Mutating a minibinder against D-ribose pyranase

The target is D-ribose pyranase from Eubacteriales.

Target sequence: MLKGGILNGQLLRVLGETGHKDLLLVSDAGMPLPKDVERVDLSLVPGIPAYTDVLQAVVDDIMVEKAFLAEEVKTISPKMHAKILEILKPTGCEIEYVPHVELKQIMQTTRACIRSGEFTGYANVILQAGVSYGGDAER

Starting binder sequence: GAEEILRAFEYYYFKFMRKIKNGESIDDEEDEIYQYLVNALFERFPDEEEFLEFFERVTADESEEDRKELKSALRILRAYNNQ

Modelled complex:
């Protein structure tokens, strides 16, 4: 994989168009996505691409200042929750937990929804983009 | 028995919460055990009212804080299991 790593043209465009404070959903395969929000559907077959691969690729490409997670992920999918936190930790972002129903409300306002092939329940993060100062973020 | 299954669930639940707080990963085998224990509890107690009576009895000597946290977690897990 190339450093900075994203090859998918739609994803690259969506990330390049993402401005400060814009929201992006990175979702599991089963999340009912908002009708009027652009979908970057990366799902291929069950489990591929893995949630963690998609999330890692996105956070490597943009600055992230805040992330929303569902409270339920803590108990339903603790292993996936731990992996998500490992990926988010280097960004230094603020993490806010909300009930899953509230996460579904927030996703209505996202710039785009990026769907993985992940079947693990409650693997969903809404990312709020931070400030970019050029350089590595300009791919 | 059912009591042993609940005690094992409690052990792994709090172990996982502690690991996550400490920035540690969760072992694949232990996660499989955790998921098995959740399923086993709800198979034995398909009725939520009977489960809660059992839960209150078994956990009567545990801290109120721990009981509240476990009860909340199990309510979430039951709702997810019923989907």
């Amino acid at each position: 994989m190339l450093k900075g790593g994203i090859l998918n043209g739609q994803l690259l465009r969506v990330l390049g168009e993402t401005g400060h404070k814009d929201l992006l959903l990175v979702s599991d395969a089963g999340m009912p996505l908002p009708k009027d929000v652009e979908r970057v559907d990366l799902s291929l077959v069950p489990g591929i691409p893995a949630y963690t691969d998609v999330l890692q690729a996105v956070v490597d490409d943009i600055m992230v200042e805040k992330a929303f997670l569902a409270e339920e992920v803590k108990t339903i999918s603790p292993k996936m929750h731990a992996k998500i936190l490992e990926i988010l930790k280097p960004t230094g972002c603020e993490i806010e937990y909300v009930p899953h129903v509230e996460l579904k409300q927030i996703m209505q306002t996202t710039r785009a929804c990026i769907r993985s092939g992940e079947f693990t329940g409650y693997a969903n993060v809404i990312l709020q983009a931070g400030v970019s100062y050029g350089g590595d973020a300009e791919r | 028995g059912a009591e042993e299954i609940l005690r094992a669930f409690e052990y792994y639940y709090f172990k996982f919460m502690r690991k996550i707080k400490n920035g540690e990963s969760i072992d694949d085998e232990e996660d499989e055990i955790y998921q098995y224990l959740v399923n086993a509890l709800f198979e034995r107690f398909p009725d939520e009212e009977e489960f809660l009576e059992f839960f209150e009895r078994v956990t009567a000597d545990e801290s109120e804080e721990d009981r509240k946290e476990l009860k909340s977690a199990l309510r979430i897990l039951r709702a997810y299991n019923n989907q």

All structures here, and the effect of every sequence change, are computed rather than measured.

The first mutant carries S25→H and Q35→I. Its predicted interface is far worse than that of the parent, the best design so far, and it has no reliable docked position. In the parent, binder loop residue S25 makes no lasting contact, while Q35 in helix 2 hydrogen-bonds to the backbone of target I76. Isoleucine's side chain cannot make that bond, a plausible cost, though the two mutations cannot be separated.

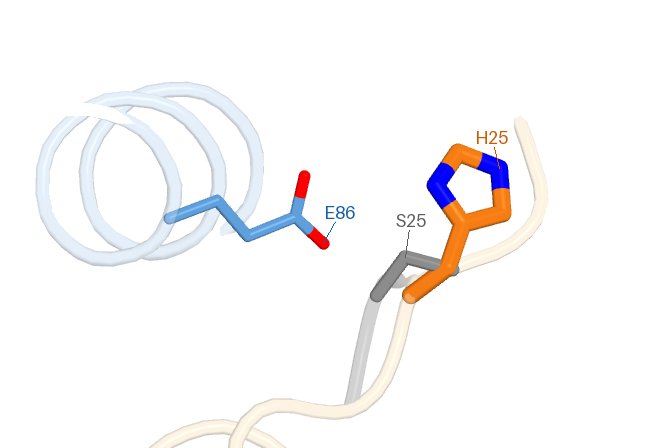
S25→H near target E86, with the mutant laid onto the parent's pose, the old side chain in gray, the new one in orange and target residues in blue. Only one of the repeated predictions is pictured each time, with dashes for its possible hydrogen bonds; the text goes by what most predictions agree on, which may be fewer bonds.

When D28→A is introduced, the complex is predicted to be far weaker, and the binder finds no definite placement. Binder D28, in helix 2, forms a salt bridge with target K79. Alanine has neither the charge nor the reach for it, which suggests that this pairing is one of the anchors of the interface.

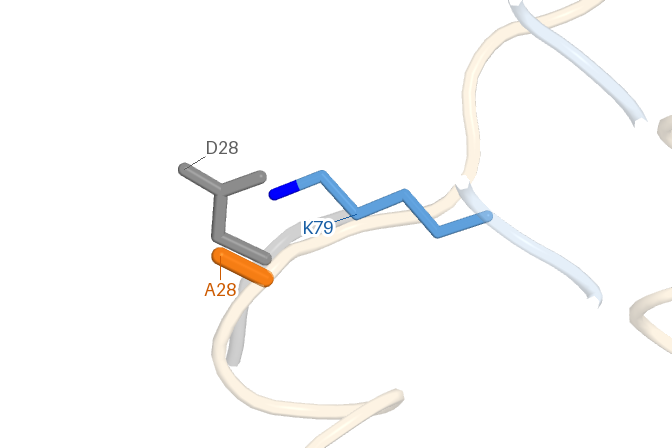
D28→A beside target K79.

The mutant with M17→L and Y80→F should bind far less tightly than the parent, and its docking is uncertain. Binder M17 in helix 1 only grazes target K74 and P78, while Y80 in helix 4 rests against target I76 and Y122. Phenylalanine keeps the ring but drops the hydroxyl, and leucine replaces a flexible chain with a branched one. Either could be responsible.

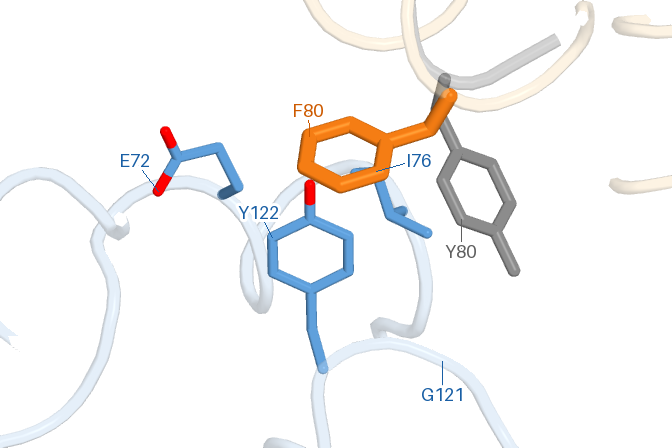
Y80→F, laid onto the parent's pose, with target E72, I76, G121 and Y122.

The A73→R mutant is predicted to bind worse. Binder A73 in helix 4 sits against target T75. Arginine keeps that contact and adds a salt bridge to target E71, but it also brings its positive charge close to target K74. Repulsion, or the difficulty of fitting a long side chain here, may outweigh the new pairing.

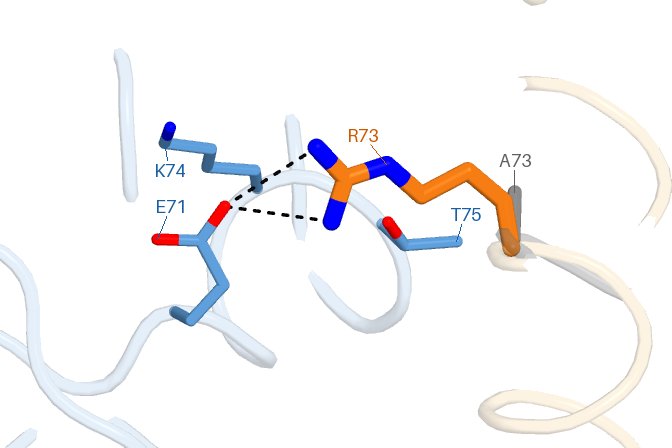
A73→R with target E71, K74 and T75.

With F16→L, the predicted interface is better than the parent's. Binder position 16, in helix 1, lies against target P78 as either phenylalanine or leucine, and nearby binder I20 loses its contact with target H81. The smaller, more flexible side chain may fit the proline more comfortably, but the contacts alone do not explain the gain. F16→L is carried forward, and this mutant becomes the parent.

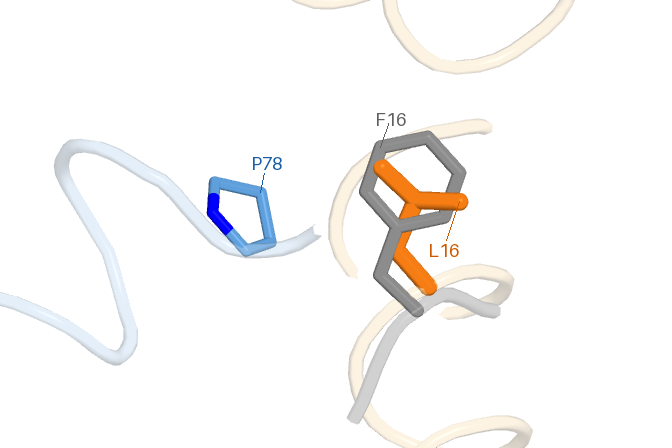
F16→L beside target P78.

When D28→E and Y80→F are introduced together, the modelled complex is far weaker and has no dependable arrangement. Glutamate keeps the charge that binder D28 presents to target K79 but holds it one carbon further out, which could spoil the salt bridge. Binder Y80, against target I76 and Y122, again loses its hydroxyl. Both mutants containing Y80→F fare badly, but each has a second mutation, so the cause stays open.

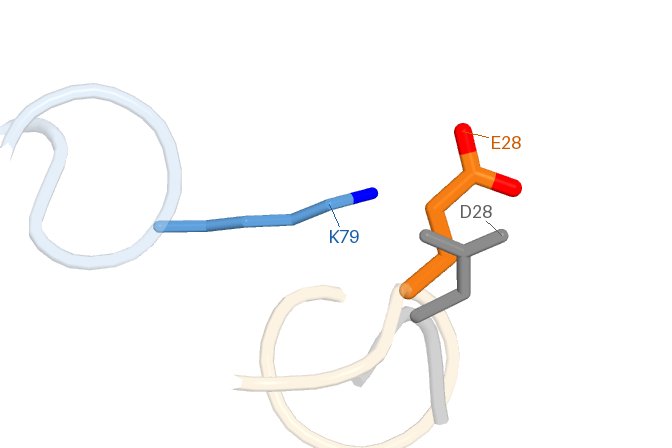
D28→E, laid onto the parent's pose, beside target K79.

The Y80→H mutant should bind about as well as the parent. Histidine lies against target I76 and Y122 just as the binder's tyrosine does, so a smaller ring seems to be enough. Both residues have a polar group that phenylalanine lacks, although no hydrogen bond is seen here to show that this matters. The parent keeps Y80.

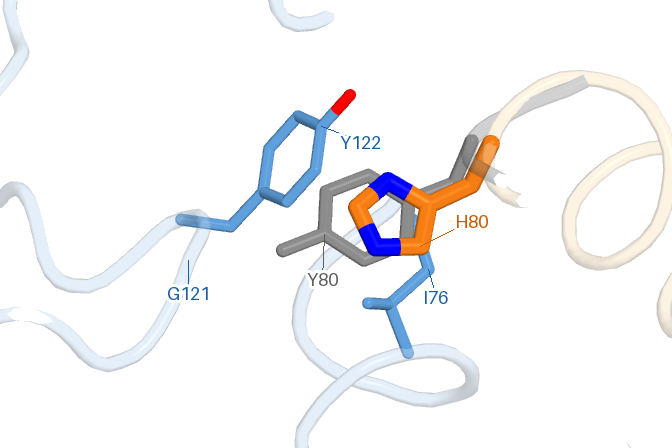
Y80→H with target I76, G121 and Y122.

The mutant with L16→F and I26→L is predicted to bind far worse, with no settled position on the target. Binder L16 contacts target P78, and binder I26, in the loop between helices 1 and 2, covers target P78, K79 and A82. Restoring F16 makes this the starting design with I26→L alone. Since the starting design does dock, leucine at 26 is the likely cause of the lost placement, perhaps because its branch point sits further from the backbone than isoleucine's.

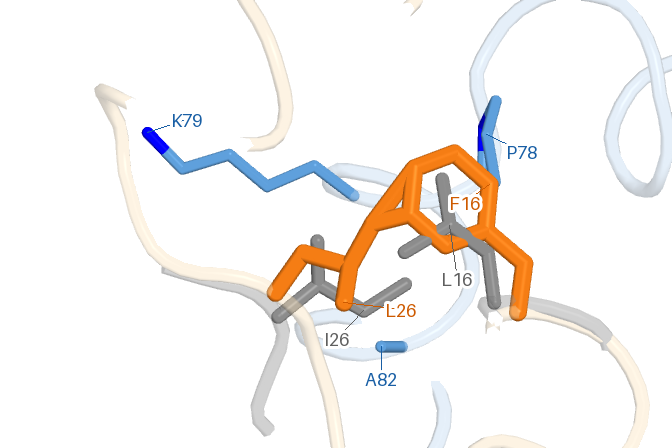
I26→L and L16→F, laid onto the parent's pose, with target P78, K79 and A82.

For Y13→F, the predicted interface is far worse than the parent's, and the docking becomes unreliable. Binder Y13 in helix 1 rests on target T75 in the starting design but only brushes it in the current parent. So light a contact does not explain so large an effect. The hydroxyl may support the binder's own structure or suit a partly exposed position.

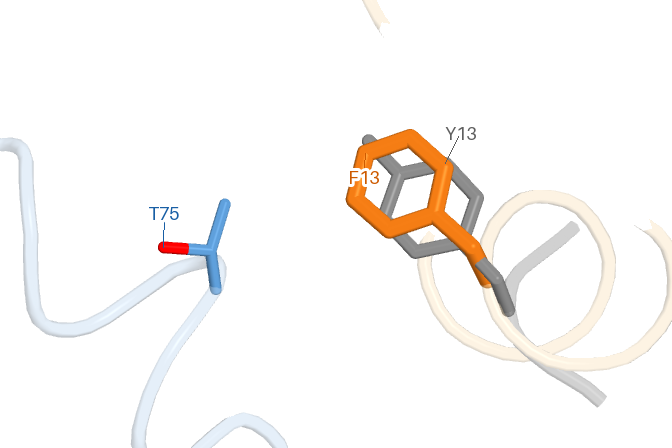
Y13→F beside target T75.

When Y34→D is introduced, the complex is expected to be far weaker, and no clear binding position emerges. Binder Y34 in helix 2 has two roles, hydrogen-bonding to the backbone of target T75 and lying against target P78. Aspartate is probably too short to reach that backbone, and it offers a charge where the proline had a ring to lean on.

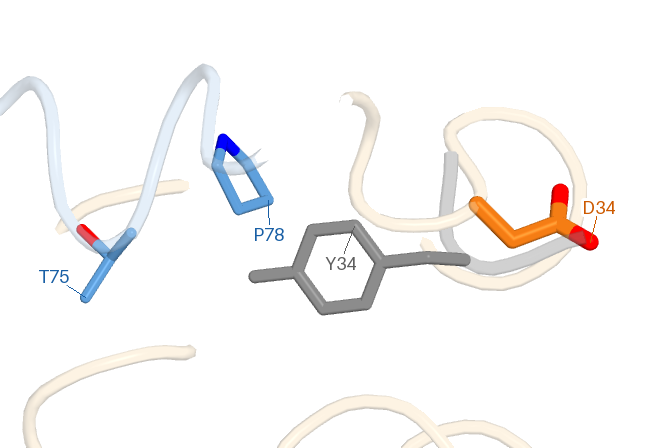
Y34→D, laid onto the parent's pose, with target T75 and P78.

The Y34→L mutant should bind far less tightly than the parent, and it too lacks a reliable placement. Leucine could offer target P78 a nonpolar surface, but it cannot hydrogen-bond to the backbone of target T75. Together with the aspartate result, this suggests that binder position 34 needs tyrosine's combination of length, ring and hydroxyl.

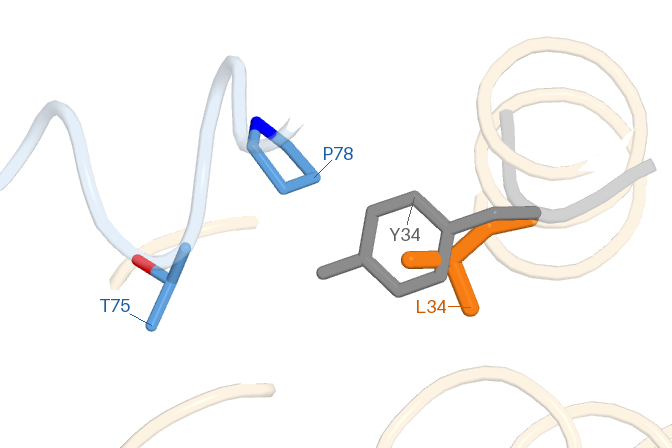
Y34→L, laid onto the parent's pose, with target T75 and P78.

The mutant with I26→Y and Q35→H is predicted to bind far worse. Binder Y26 still meets target K79 and A82 but gives up isoleucine's contact with target P78, and binder L16 loses that proline too. Binder H35 only skims target I76 and P78, without glutamine's hydrogen bond to the I76 backbone. Both the looser packing and the missing bond could contribute, and their shares are unknown.

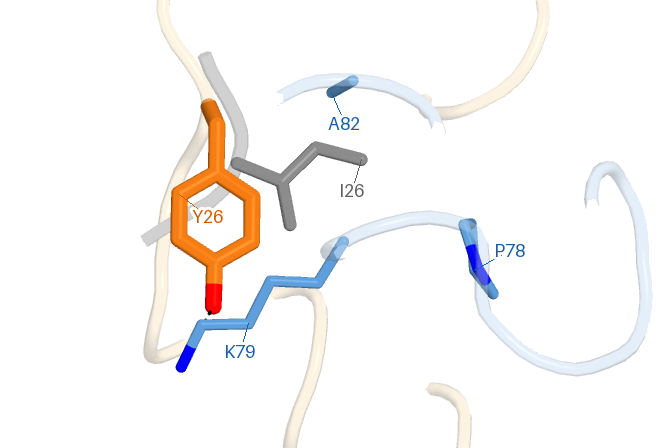
I26→Y with target P78, K79 and A82.

With L77→E, the predicted interface is far worse than the parent's, and the binder's position is left in doubt. Binder L77 in helix 4 makes a hydrophobic contact with target I76. Glutamate puts a charge against that nonpolar side chain, and the cost of shielding it from water would account for the result.

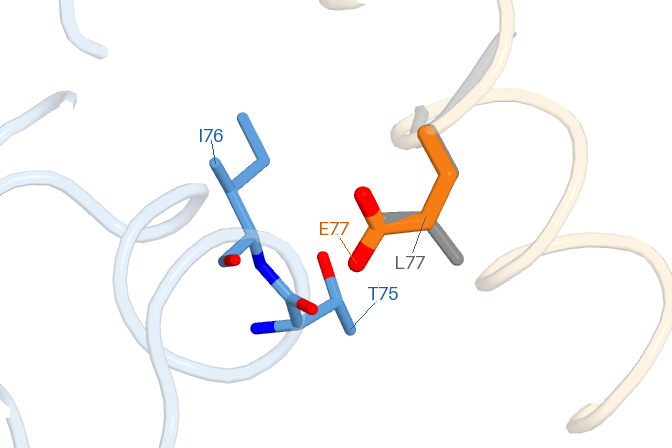
L77→E, laid onto the parent's pose, with target T75 and I76.

When D31→N and I76→T are introduced into the binder, the modelled complex is far weaker and has no convincing arrangement. Binder D31 in helix 2 lies against target K79, and asparagine removes a negative charge beside that lysine. The binder's I76, in helix 4, contacts target E72 and the target's own I76, and threonine offers them a smaller, more polar surface. Either change could do the damage.

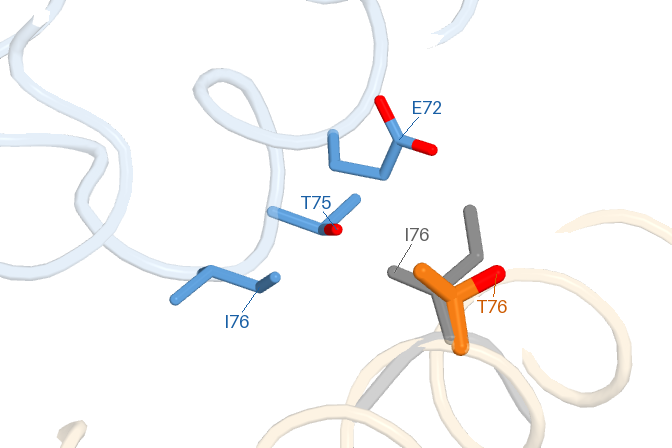
Binder I76→T, laid onto the parent's pose, with target E72, T75 and I76.

The mutant with I20→V and E62→V should bind more tightly than the parent. In binder helix 1, I20 contacts target P78, whereas the shorter V20 contacts target H81, and binder I26 loses target A82. Binder position 62 lies in a loop and has no lasting target contact as either residue. The shift at 20 may let the binder sit better, but an indirect effect from 62 cannot be excluded. Both mutations are carried forward into a new parent.

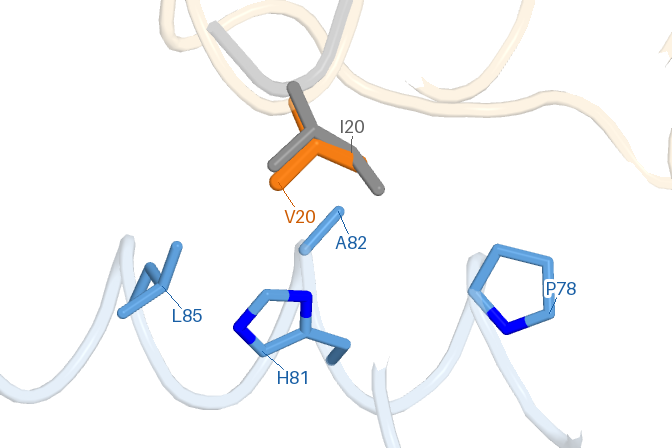
I20→V with target P78, H81, A82 and L85.

The mutant with M17→Q and L77→A is predicted to bind worse. Where binder M17 only grazes target K74 and P78, glutamine gains a hydrogen bond to the K74 backbone. Binder L77 rests on both target T75 and I76 in this parent, and alanine scarcely reaches either. Lost hydrophobic packing may outweigh the new bond, in keeping with L77→E, though neither of these two mutations is tested alone.

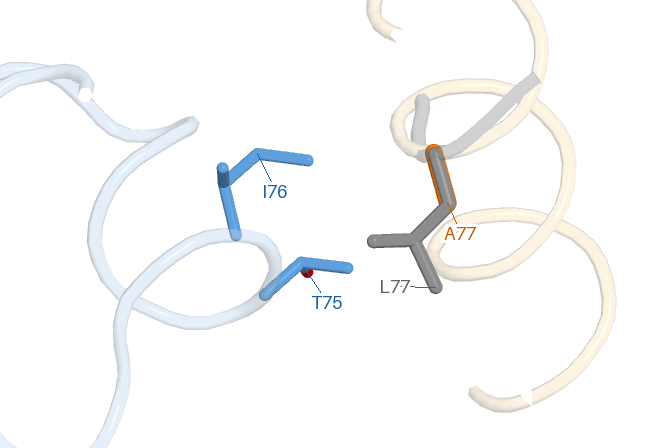
L77→A with target T75 and I76.

For V38→I with E53→K, the predicted interface is about equal to the parent's. Binder positions 38, in helix 2, and 53, in helix 3, make no sustained target contact before or after. Binder M17 comes to rest against target K74, with no evident benefit. Neither mutation is kept.

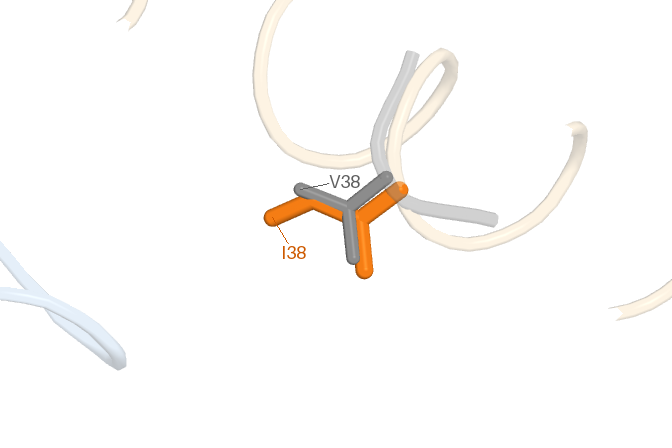
V38→I, with no target residue close enough to be drawn.

When E53→K and R75→K are introduced, the predicted strength of the complex is essentially unchanged. Binder positions 53 and 75, the latter in helix 4, have no lasting contact with the target in either form. That probably explains why a charge reversal and a swap between positive residues pass with so little effect. The parent stays as it is.

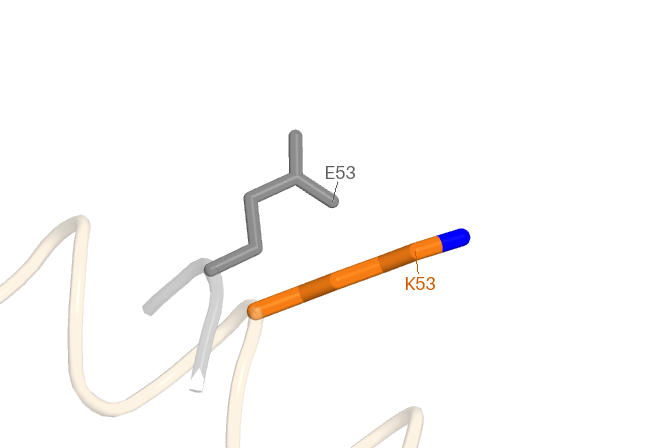
E53→K, with no target residue close enough to be drawn.

The best design overall carries F16→L, I20→V and E62→V. It is predicted to bind far better than the starting design, and its interface is modelled with confidence.

Final binder sequence: GAEEILRAFEYYYFKLMRKVKNGESIDDEEDEIYQYLVNALFERFPDEEEFLEFFERVTADVSEEDRKELKSALRILRAYNNQ

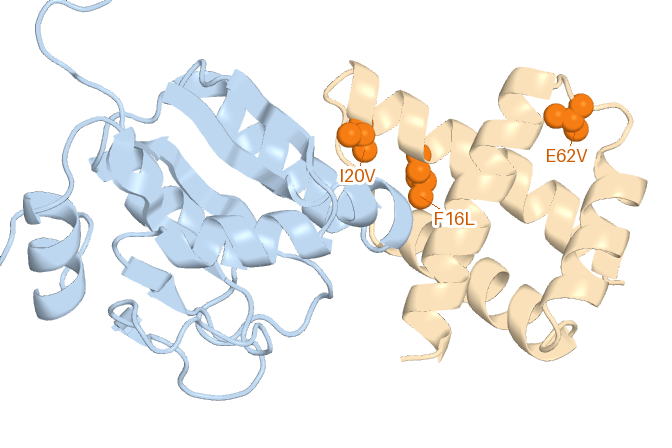
The whole final complex, with the target in pale blue, the binder in pale orange and the side chains that differ from the start as orange spheres.

The predictions favor a binder that covers the target's helical stretch from E72 to A82, along with loop residue Y122, and pairs close nonpolar packing with a few well-placed polar groups. Around target K79 they favor aspartate at binder 28 for the salt bridge and, less certainly, at 31. They favor tyrosine at binder 34, bonding to the target T75 backbone while resting on P78. Glutamine at binder 35 bonds to the target I76 backbone and looks worth keeping, though it is only ever replaced alongside another residue.

Near target P78, K79 and H81, the predictions favor moderate aliphatic side chains on the binder: leucine at 16, isoleucine at 26 and valine at 20, the last supported only together with V62. Around target I76 they favor leucine at binder 77, probably isoleucine at binder 76, and tyrosine or histidine at binder 80, which also meets target Y122. Binder 13 is best left as tyrosine, for reasons the contacts do not reveal.

The changes to avoid, on these predictions, are removing the charge at binder 28, replacing tyrosine at 13 or 34, reshaping 26, placing a charge at 77, and putting arginine at 73 close to target K74. A new salt bridge or hydrogen bond does not guarantee better predicted binding, and the mutations tried at binder 38, 53 and 75, which make no steady target contact, offer no predicted gain.